# Reading a minibinder interface, one variant at a time

The target is a cyclophilin TM1367-like domain-containing protein from Rhodospirillales.

Target sequence: MPKVKISVGRVALHVDLLDTPTAQAILAAVPFDSRATTWPGEVYFQAPVRAPLEGDALEVVQSGEIVFRSEGESIIIGYGPTPCSEGSEIRLAARANLWGRTSDDLTALSAVEAGDLVRVEAFDPA

Starting binder: MSESLKKFLEKNEDKIKEIARKRLKEEGLSVNVKIKSISMMDYKDNIYIVVKVERIKDGKIVRVITMEYNLKDKEFEFTLMDLYLEEEYEQ

This is the structural model for those sequences.
């Protein structure tokens, strides 16, 4: 299973890629740098990736689901309730393609600030 | 929604709608859409506001407008984050 590492400020996440067109496009684009934007319950950043909206795109994610919003060409990491959410759900402003999963603790993302450096790169666990 | 956010909405709803309608007019959308809902969240020093806009013809959400209100200054000191949804194709 291919993996990437996403570094956002001082937080590092290891993402297991799914077998989707979006995941393939992201893997082909790594490594790349970006800058974080923050929103309550989310960190997101632009990626040099074009991928069309997939028919099974999600509006509500579970913790650890990493998505890509095709309109803004952005990777989104939801870690808590957003201004769009009801209750404890993690609800995105728009549907986005699920492309990866992480089991890392996402609560540290609340310390990320806008403009923090992002790097996405292939990860070889050996 | 918290009691403090309910009071905030009661006080500011007309202003929030005015800001949203002005933005929609700037986008050329003022006549075929209406505001469907307003949701809010306290977070750190701001209230984050999300306005969902639906197309009157079919009720589909066509725009999402976001706003911030700074709690320290007790004013709308904010950069509007406009999130635009592409019209979804459902076949």
């Amino acid at each position: 299973m291919p993996k990437v590492k996403i570094s956002v400020g001082r937080v590092a996440l290891h993402v297991d890629l799914l077998d989707t067109p979006t995941a393939q496009a992201i893997l082909a684009a790594v490594p790349f740098d970006s800058r974080a934007t923050t929103w309550p319950g989310e960190v997101y950043f632009q990626a040099p990736v074009r991928a069309p909206l997939e028919g099974d795109a999600l509006e509500v994610v579970q913790s650890g689901e990493i998505v890509f919003r095709s309109e803004g060409e952005s990777i989104i990491i939801g870690y808590g309730p957003t201004p769009c959410s009801e209750g404890s759900e993690i609800r995105l402003a728009a549907r986005a393609n699920l492309w990866g999963r992480t089991s890392d603790d996402l609560t540290a993302l609340s310390a990320v600030e806008a403009g923090d450096l992002v790097r996405v790169e292939a990860f070889d666990p050996a | 929604m918290s009691e403090s956010l309910k009071k905030f909405l009661e006080k500011n709803e007309d202003k929030i709608k005015e800001i949203a309608r002005k933005r929609l007019k700037e986008e050329g959308l003022s006549v075929n859409v209406k505001i469907k809902s307003i949701s809010m969240m306290d977070y750190k020093d701001n209230i984050y506001i999300v306005v969902k806009v639906e197309r009157i013809k079919d009720g589909k959400i066509v725009r999402v407008i976001t706003m911030e209100y700074n709690l320290k200054d007790k004013e709308f000191e904010f950069t509007l984050m406009d999130l635009y949804l592409e019209e979804e194709y459902e076949q």

Nothing here comes from a binding experiment; every structure and effect is predicted.

## The binder's contact loop and outlying positions

Problem: Binder loop residue L83 grazes target A93. How does binding shift, if at all, with L83→R?

Solution: Predicted binding drops sharply relative to the parent, the best design so far. The variant has no reliable docked position. A long, positive side chain probably suits this spot poorly, with target R69 nearby.

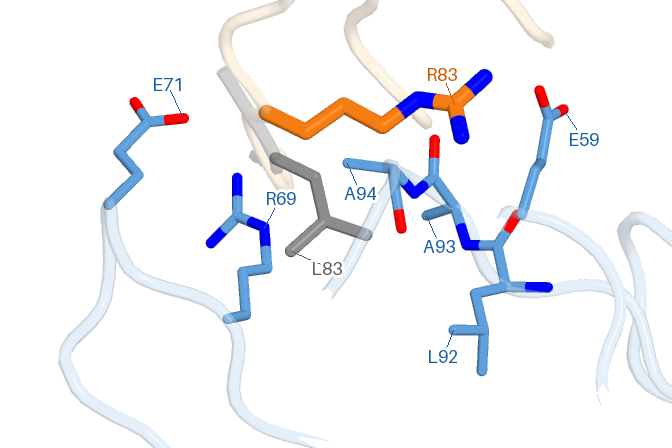
L83→R laid onto the parent's pose near target R69, E71 and A93, with the old side chain gray, the new one orange and target residues blue. Throughout, dashed lines are the polar contacts of just the one model drawn; the discussion ignores those that don't recur across predictions.

Problem: E88, in the binder's loop, makes no lasting contact with the target. Is E88→M harmful or helpful to the complex?

Solution: Helpful, by prediction, and this variant becomes the parent. M88 finds no steady partner either, and binder T66 loses its packing against target W39, so contacts don't explain the gain. Removing a negative charge may matter.

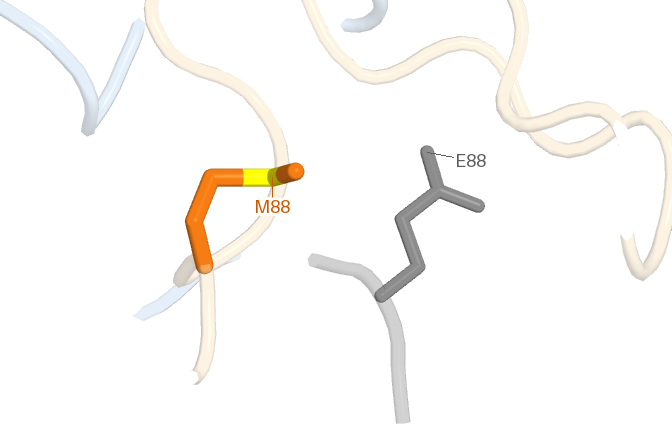
E88→M, with the old binder laid onto the new pose and no target residue close enough to draw.

Problem: Binder E18, in the first helix, and loop residues K57 and M88 all lack stable target contacts. What happens to affinity with E18→S + K57→S + M88→L?

Solution: Predicted affinity holds steady, and the parent stays. None of the replacements engages the target, which probably explains the tolerance.

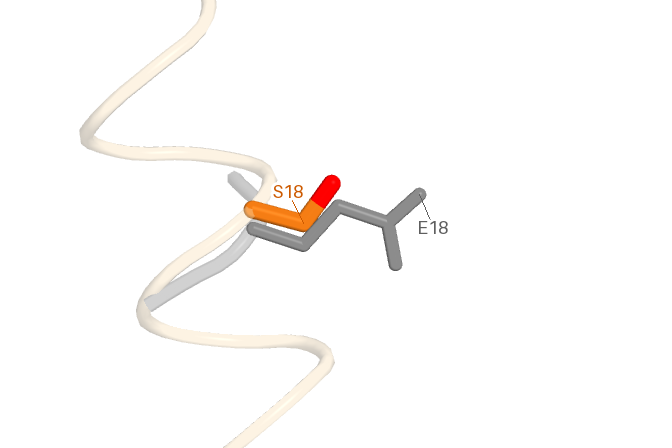
E18→S, with no target residue within drawing range.

Problem: In this parent, binder L83 rests against target R69 and A93. Does L83→M compromise recognition?

Solution: Yes, predicted recognition suffers. M83 only brushes target E71, and binder Y84 loses its backbone hydrogen bond to that residue, although binder T66 regains target W39. Methionine is hydrophobic too, so leucine's branched shape seems to matter.

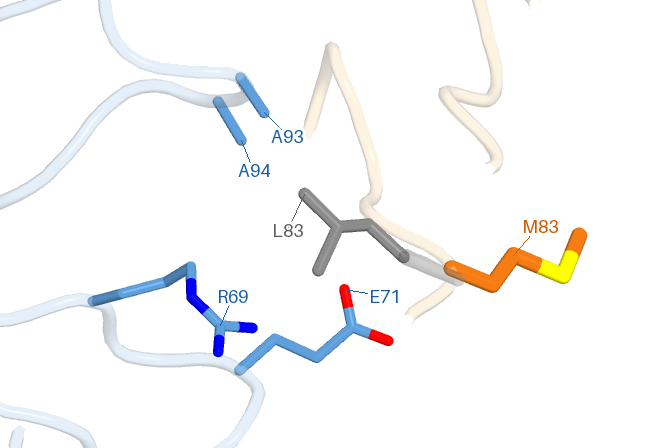
L83→M beside target R69, E71, A93 and A94.

## The strands facing target W39, P40 and P83

Problem: On the binder, Y48 in strand 2 covers target W39, P40 and P83; T66 in strand 3 grazes target W39; and Y84 bonds through its backbone to target E71. How does binding shift with Y48→R + T66→N + Y84→H?

Solution: It shifts far downward in the prediction. N66 and H84 behave like their predecessors. R48 bonds to the backbone of target T38 but lets go of target P83. Binder Y43 and L80 gain contacts, while binder S39 loses its hydrogen bond and binder M81 leaves target W39 and Y44. Losing the ring at 48 is a plausible cause, though it isn't isolated.

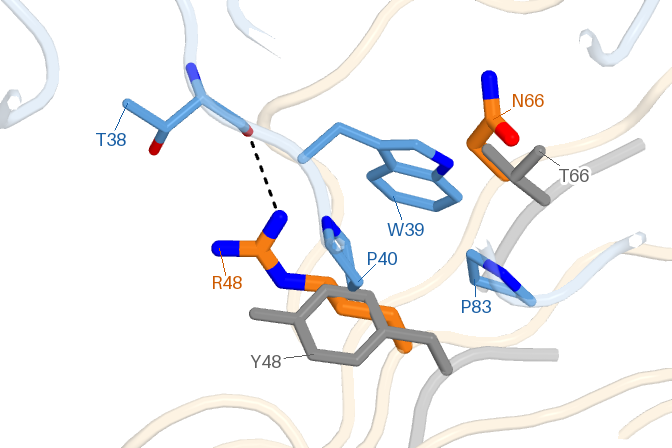
Y48→R + T66→N near target T38, W39, P40 and P83.

Problem: Binder Y43, in strand 1, leans on target P40. Is Y43→Q harmful or helpful?

Solution: Neither; it is predicted to be roughly neutral and is not kept. Q43 still reaches target P40, and binder T66 settles against target W39. This contact apparently needs no aromatic ring.

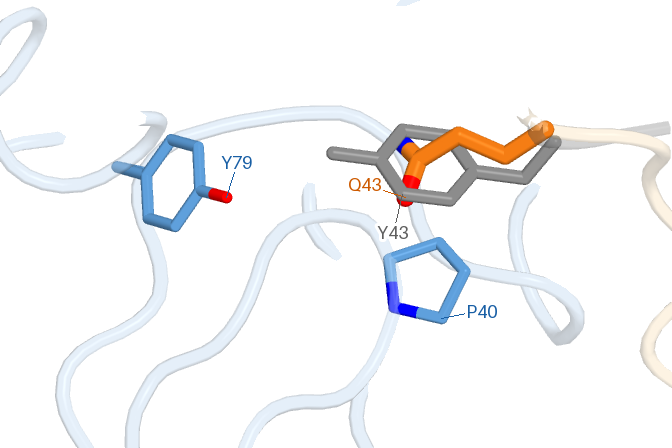
Y43→Q beside target P40 and Y79.

Problem: Binder Y48 spans target W39, P40 and P83. What happens to affinity with Y48→D alone?

Solution: Predicted affinity falls. D48 retains only target P40, and binder M81 comes away from target Y44. Tryptophan and proline offer nonpolar ring surfaces, which tyrosine probably covers better than either charged replacement.

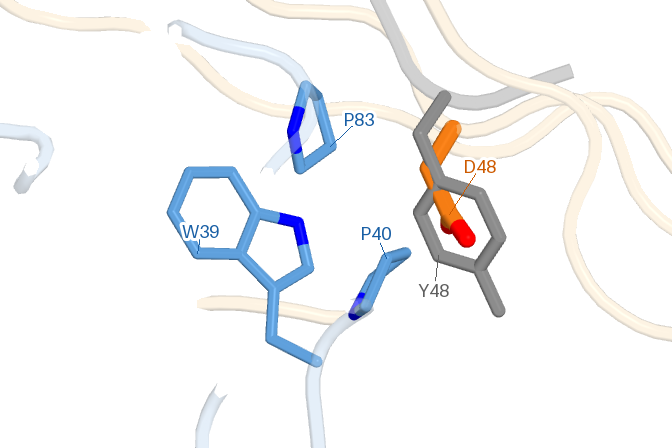
Y48→D facing target W39, P40 and P83.

Problem: Binder E10, in the first helix, has no steady partner on the target, while binder S39 in strand 1 hydrogen-bonds to the backbone of target P83. Does E10→K + S39→T compromise recognition?

Solution: No, predicted recognition is unaffected, and the parent stays. K10 makes no lasting contact, and T39 preserves the bond, presumably because threonine also carries a hydroxyl.

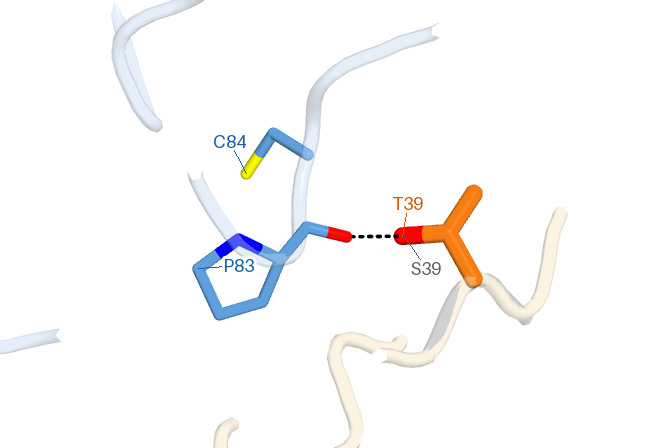
S39→T beside target P83 and C84.

## The loop facing target R69, E71 and A93 to R95

Problem: Binder L83 lies against target R69 and A93. How does binding shift with L83→W?

Solution: It shifts downward in the model. Yet W83 keeps both partners and adds target A94, and binder T66 picks up target W39. Contacts alone don't explain the loss; the bulky ring may fit less comfortably than leucine.

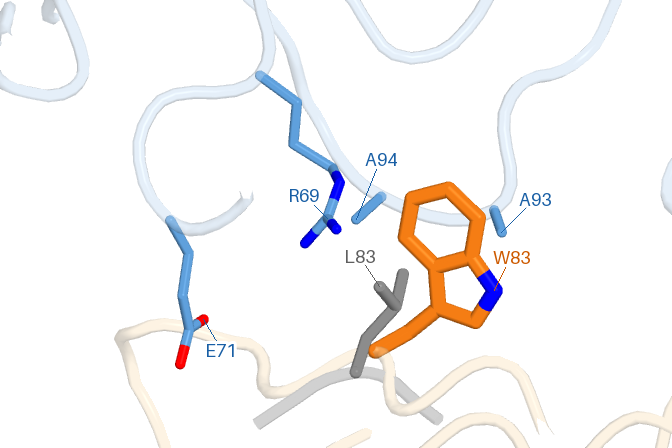
L83→W among target R69, E71, A93 and A94.

Problem: Alongside binder L83's contact with target R69 and A93, binder L85 sits on target A94. Is L83→K + L85→N harmful or helpful?

Solution: Very harmful, the prediction says. The binder shifts position, K83 has no stable partner, and N85 merely skims target R95. Binder K52 loses its salt bridge to target E59, binder M81 leaves target Y44, and binder Y84's backbone bond breaks. Making both leucines polar likely removes the loop's hydrophobic footing.

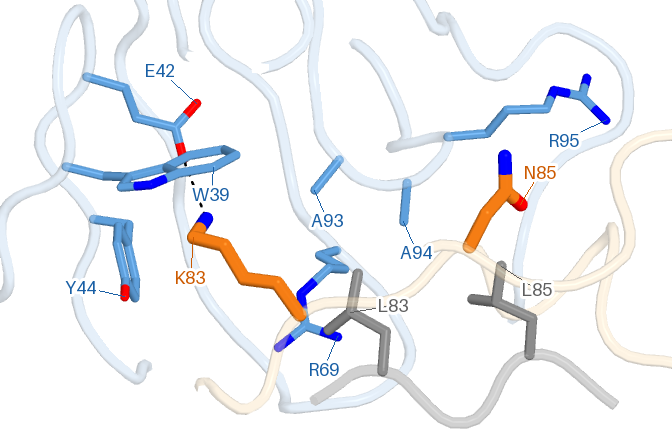
L83→K + L85→N near target R69, A93, A94 and R95.

Problem: Binder Y84 bonds to target E71 through its backbone, and binder M88 has no steady contact. What happens to affinity with Y84→N + M88→Y?

Solution: Predicted affinity rises, giving a new parent. N84 keeps the backbone bond. Y88 nestles against target L53, E71 and R95 and hydrogen-bonds to the R95 backbone, while binder L85 now reaches target E71. Tyrosine's ring and hydroxyl offer a likely explanation, though neither substitution is tested alone.

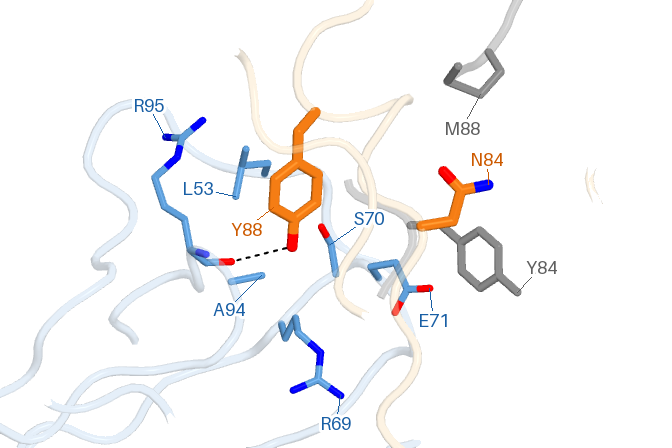
Y84→N + M88→Y near target L53, E71 and R95, with the old binder laid onto the new pose.

## Across the strands and the loop

Problem: Binder K34, in strand 1, has no persistent target contact. Does K34→R compromise recognition?

Solution: No, recognition is computed to be about the same, and the parent stays. R34 keeps the charge and likewise finds no partner.

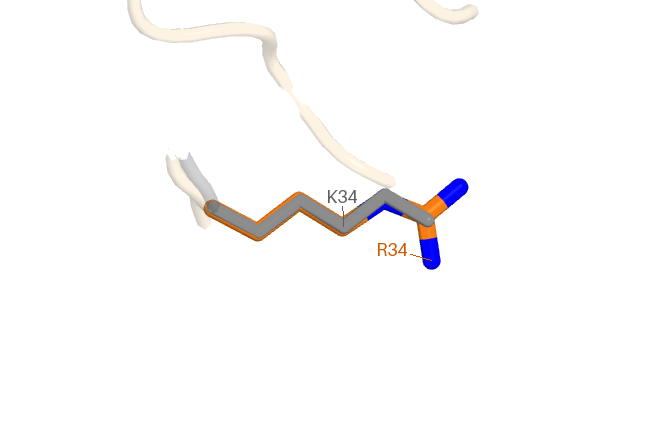
K34→R, with no target residue near enough to show.

Problem: Binder K52, in strand 2, forms a salt bridge with target E59, and binder L83 now touches target R69, E71 and A93. How does binding shift with K52→R + L83→F?

Solution: Predicted binding shifts steeply downward. R52 trades the salt bridge for a bond to the backbone of target C84, and F83 makes only glancing contacts. Binder Y88 loses target E71 and its hydrogen bond. Either substitution could be responsible: retaining a charge or a hydrophobic character does not guarantee the same geometry.

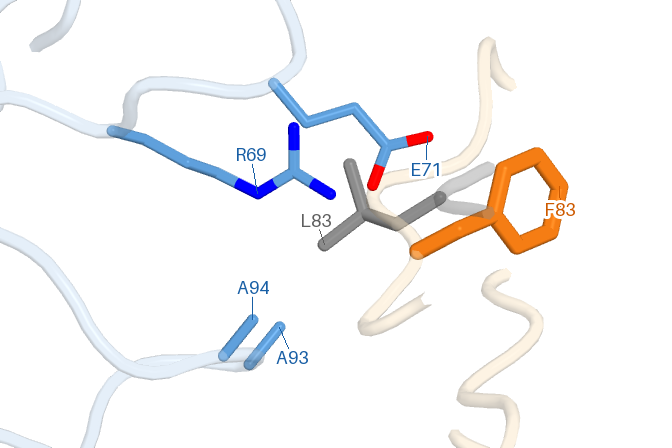
L83→F near target R69, E71, A93 and A94.

Problem: Binder S39 bonds to the backbone of target P83, while binder M67 in strand 3 and T79 in the loop lack steady contacts. Is S39→T + M67→I + T79→G harmful or helpful?

Solution: Helpful in the prediction, and all three pass into the new parent. T39 keeps the bond, and neither I67 nor G79 engages the target, so contacts don't account for the gain. S39→T was neutral alongside E10→K, hinting that the others act through the binder's own shape, but that is uncertain.

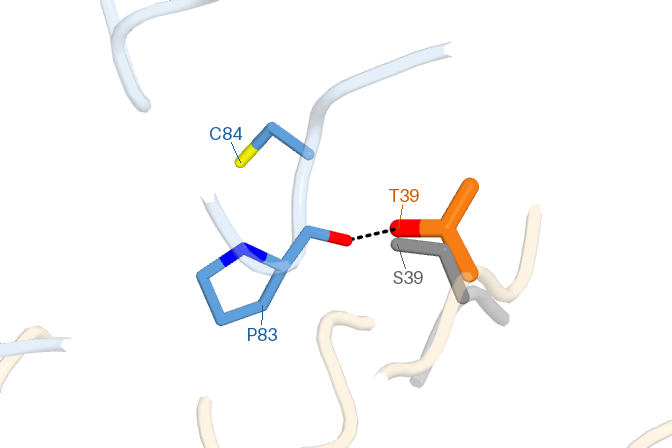
S39→T next to target P83 and C84.

Problem: Binder M40 in strand 1 grazes target P83, binder N84 makes the backbone bond to target E71, and binder Y88 holds target L53, E71 and R95. What happens to affinity with M40→Y + N84→Q + Y88→H?

Solution: Affinity is predicted to fall. Y40 and Q84 reproduce the old contacts, but H88 touches only target S70 and E71, without the hydrogen bond to target R95. Histidine's shorter reach is the likeliest, though unisolated, cause.

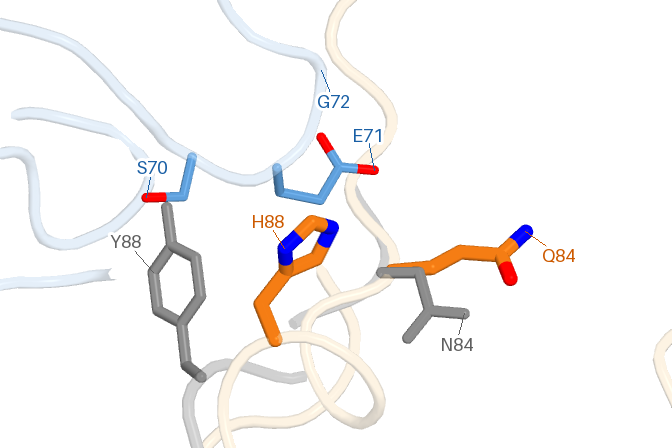
Y88→H + N84→Q near target S70, E71 and G72, with the old binder laid onto the new pose.

Problem: Binder V50 in strand 2 meets target W39, P83 and C84; binder V64 in strand 3 brushes target A93; and binder L85 rests on target E71 and A94. Does V50→I + V64→L + L85→Q compromise recognition?

Solution: Yes, severely, in the model. L64 presses against target A93 and Q85 bonds to its backbone, but Q85 gives up leucine's packing and I50 loses target C84. Binder T39's hydrogen bond, binder K52's salt bridge and binder M41's contact with target P81 also vanish. Larger strand residues may disturb the fit, or the polar residue at 85 may be responsible.

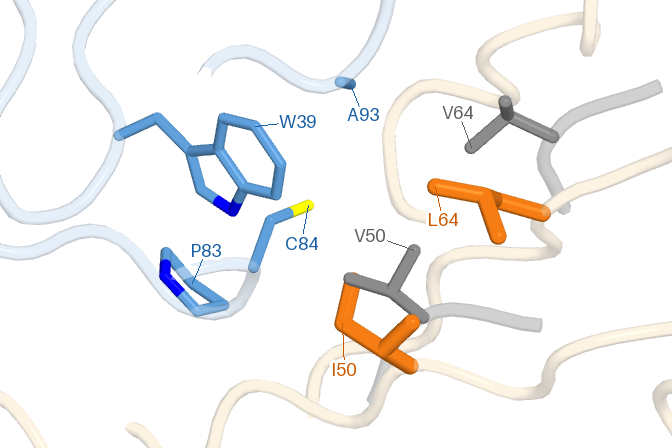
V50→I + V64→L near target W39, P83, C84 and A93.

## Binder positions around target E71

Problem: D82, in the binder's loop, makes only slight contact with target E71. How does binding shift with D82→S?

Solution: Predicted binding doesn't appreciably shift, so the parent stays. S82 is just as marginal, suggesting that the charge here matters little.

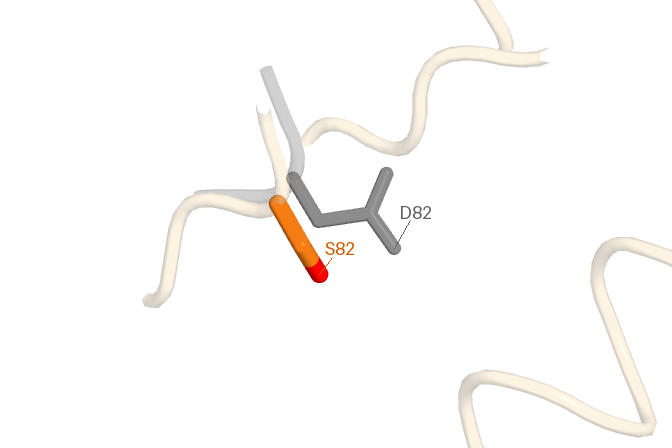
D82→S, with no target residue close enough to include.

Problem: Binder L83 touches target R69, E71 and A93, and binder L85 touches target E71 and A94. Is L83→F + L85→M harmful or helpful?

Solution: It is predicted to be very harmful. Both replacements touch target A94, but neither holds target E71, which now has the like-charged binder E87 close by. Binder K52's salt bridge and binder Y88's hydrogen bond disappear, despite new contacts from binder Y43 to target Y79 and binder Y88 to target A94. Again, shape seems to count beyond hydrophobicity.

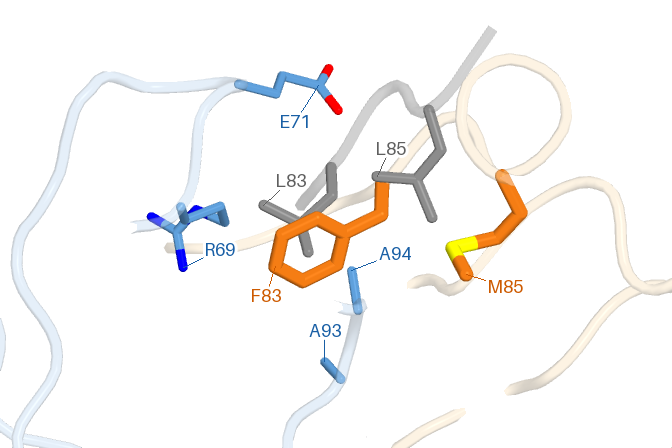
L83→F + L85→M beside target R69, E71, A93 and A94.

Problem: Binder M40 skims target P83, binder L83 sits against target R69, E71 and A93, and binder Y88 engages target L53, E71 and R95. What happens to affinity with M40→Q + L83→K + Y88→A?

Solution: Predicted affinity plunges, and no trustworthy binding arrangement emerges. Placing a charge at 83 while removing the ring at 88 probably weakens the loop twice over, though the individual effects can't be separated.

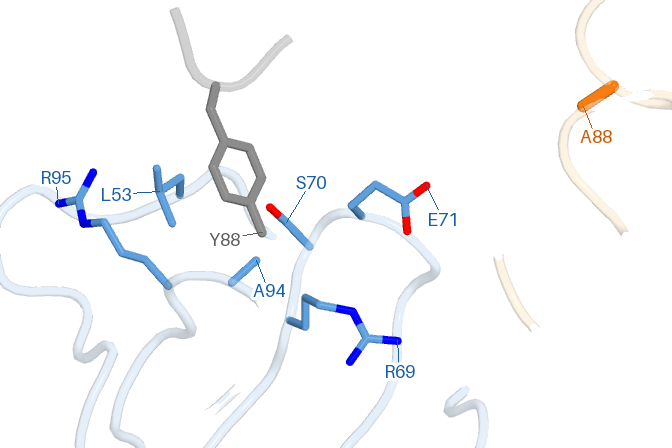
Y88→A laid onto the parent's pose near target L53, E71 and R95.

## What this target wants from a binder

The best design carries S39→T + M67→I + T79→G + Y84→N + E88→Y. It is predicted to bind far better than the starting binder, with a confidently modelled interface.

Final binder: MSESLKKFLEKNEDKIKEIARKRLKEEGLSVNVKIKSITMMDYKDNIYIVVKVERIKDGKIVRVITIEYNLKDKEFEFGLMDLNLEEYYEQ

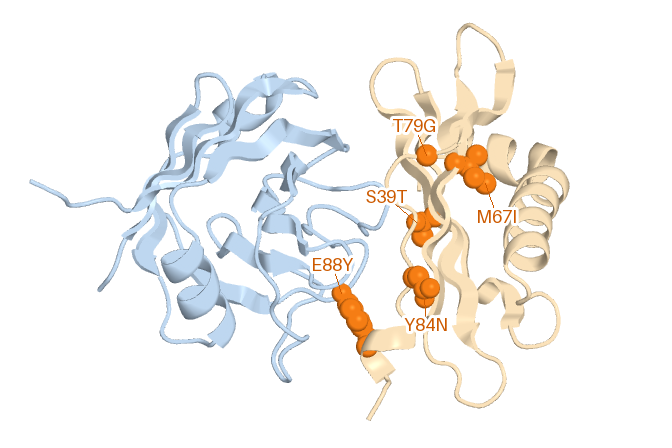
The final complex, with the target pale blue, the binder pale orange and side chains that differ from the start as orange spheres.

On the strands, the predictions favor nonpolar cover for target W39, P40 and P83, supplied by binder Y48, V50 and M41, with binder M81 adding to it from the loop. Binder position 39 takes serine or threonine for its hydrogen bond, and binder K52 pairs with target E59. Binder position 43 accepts glutamine as well as tyrosine.

In the loop, they favor leucine at binder position 83, against target R69, E71 and A93; every replacement tried there, charged, flexible or aromatic, fares worse. They also favor leucine at binder position 85 and tyrosine at 88, reaching target L53 and R95, though that evidence comes from combined substitutions. Binder position 84 bonds through its backbone and keeps that bond with varied side chains.

The predictions argue against charge at binder positions 48 and 83, polar residues at 85 and smaller side chains in place of Y88. They also caution against chasing extra contacts at the expense of the existing fit.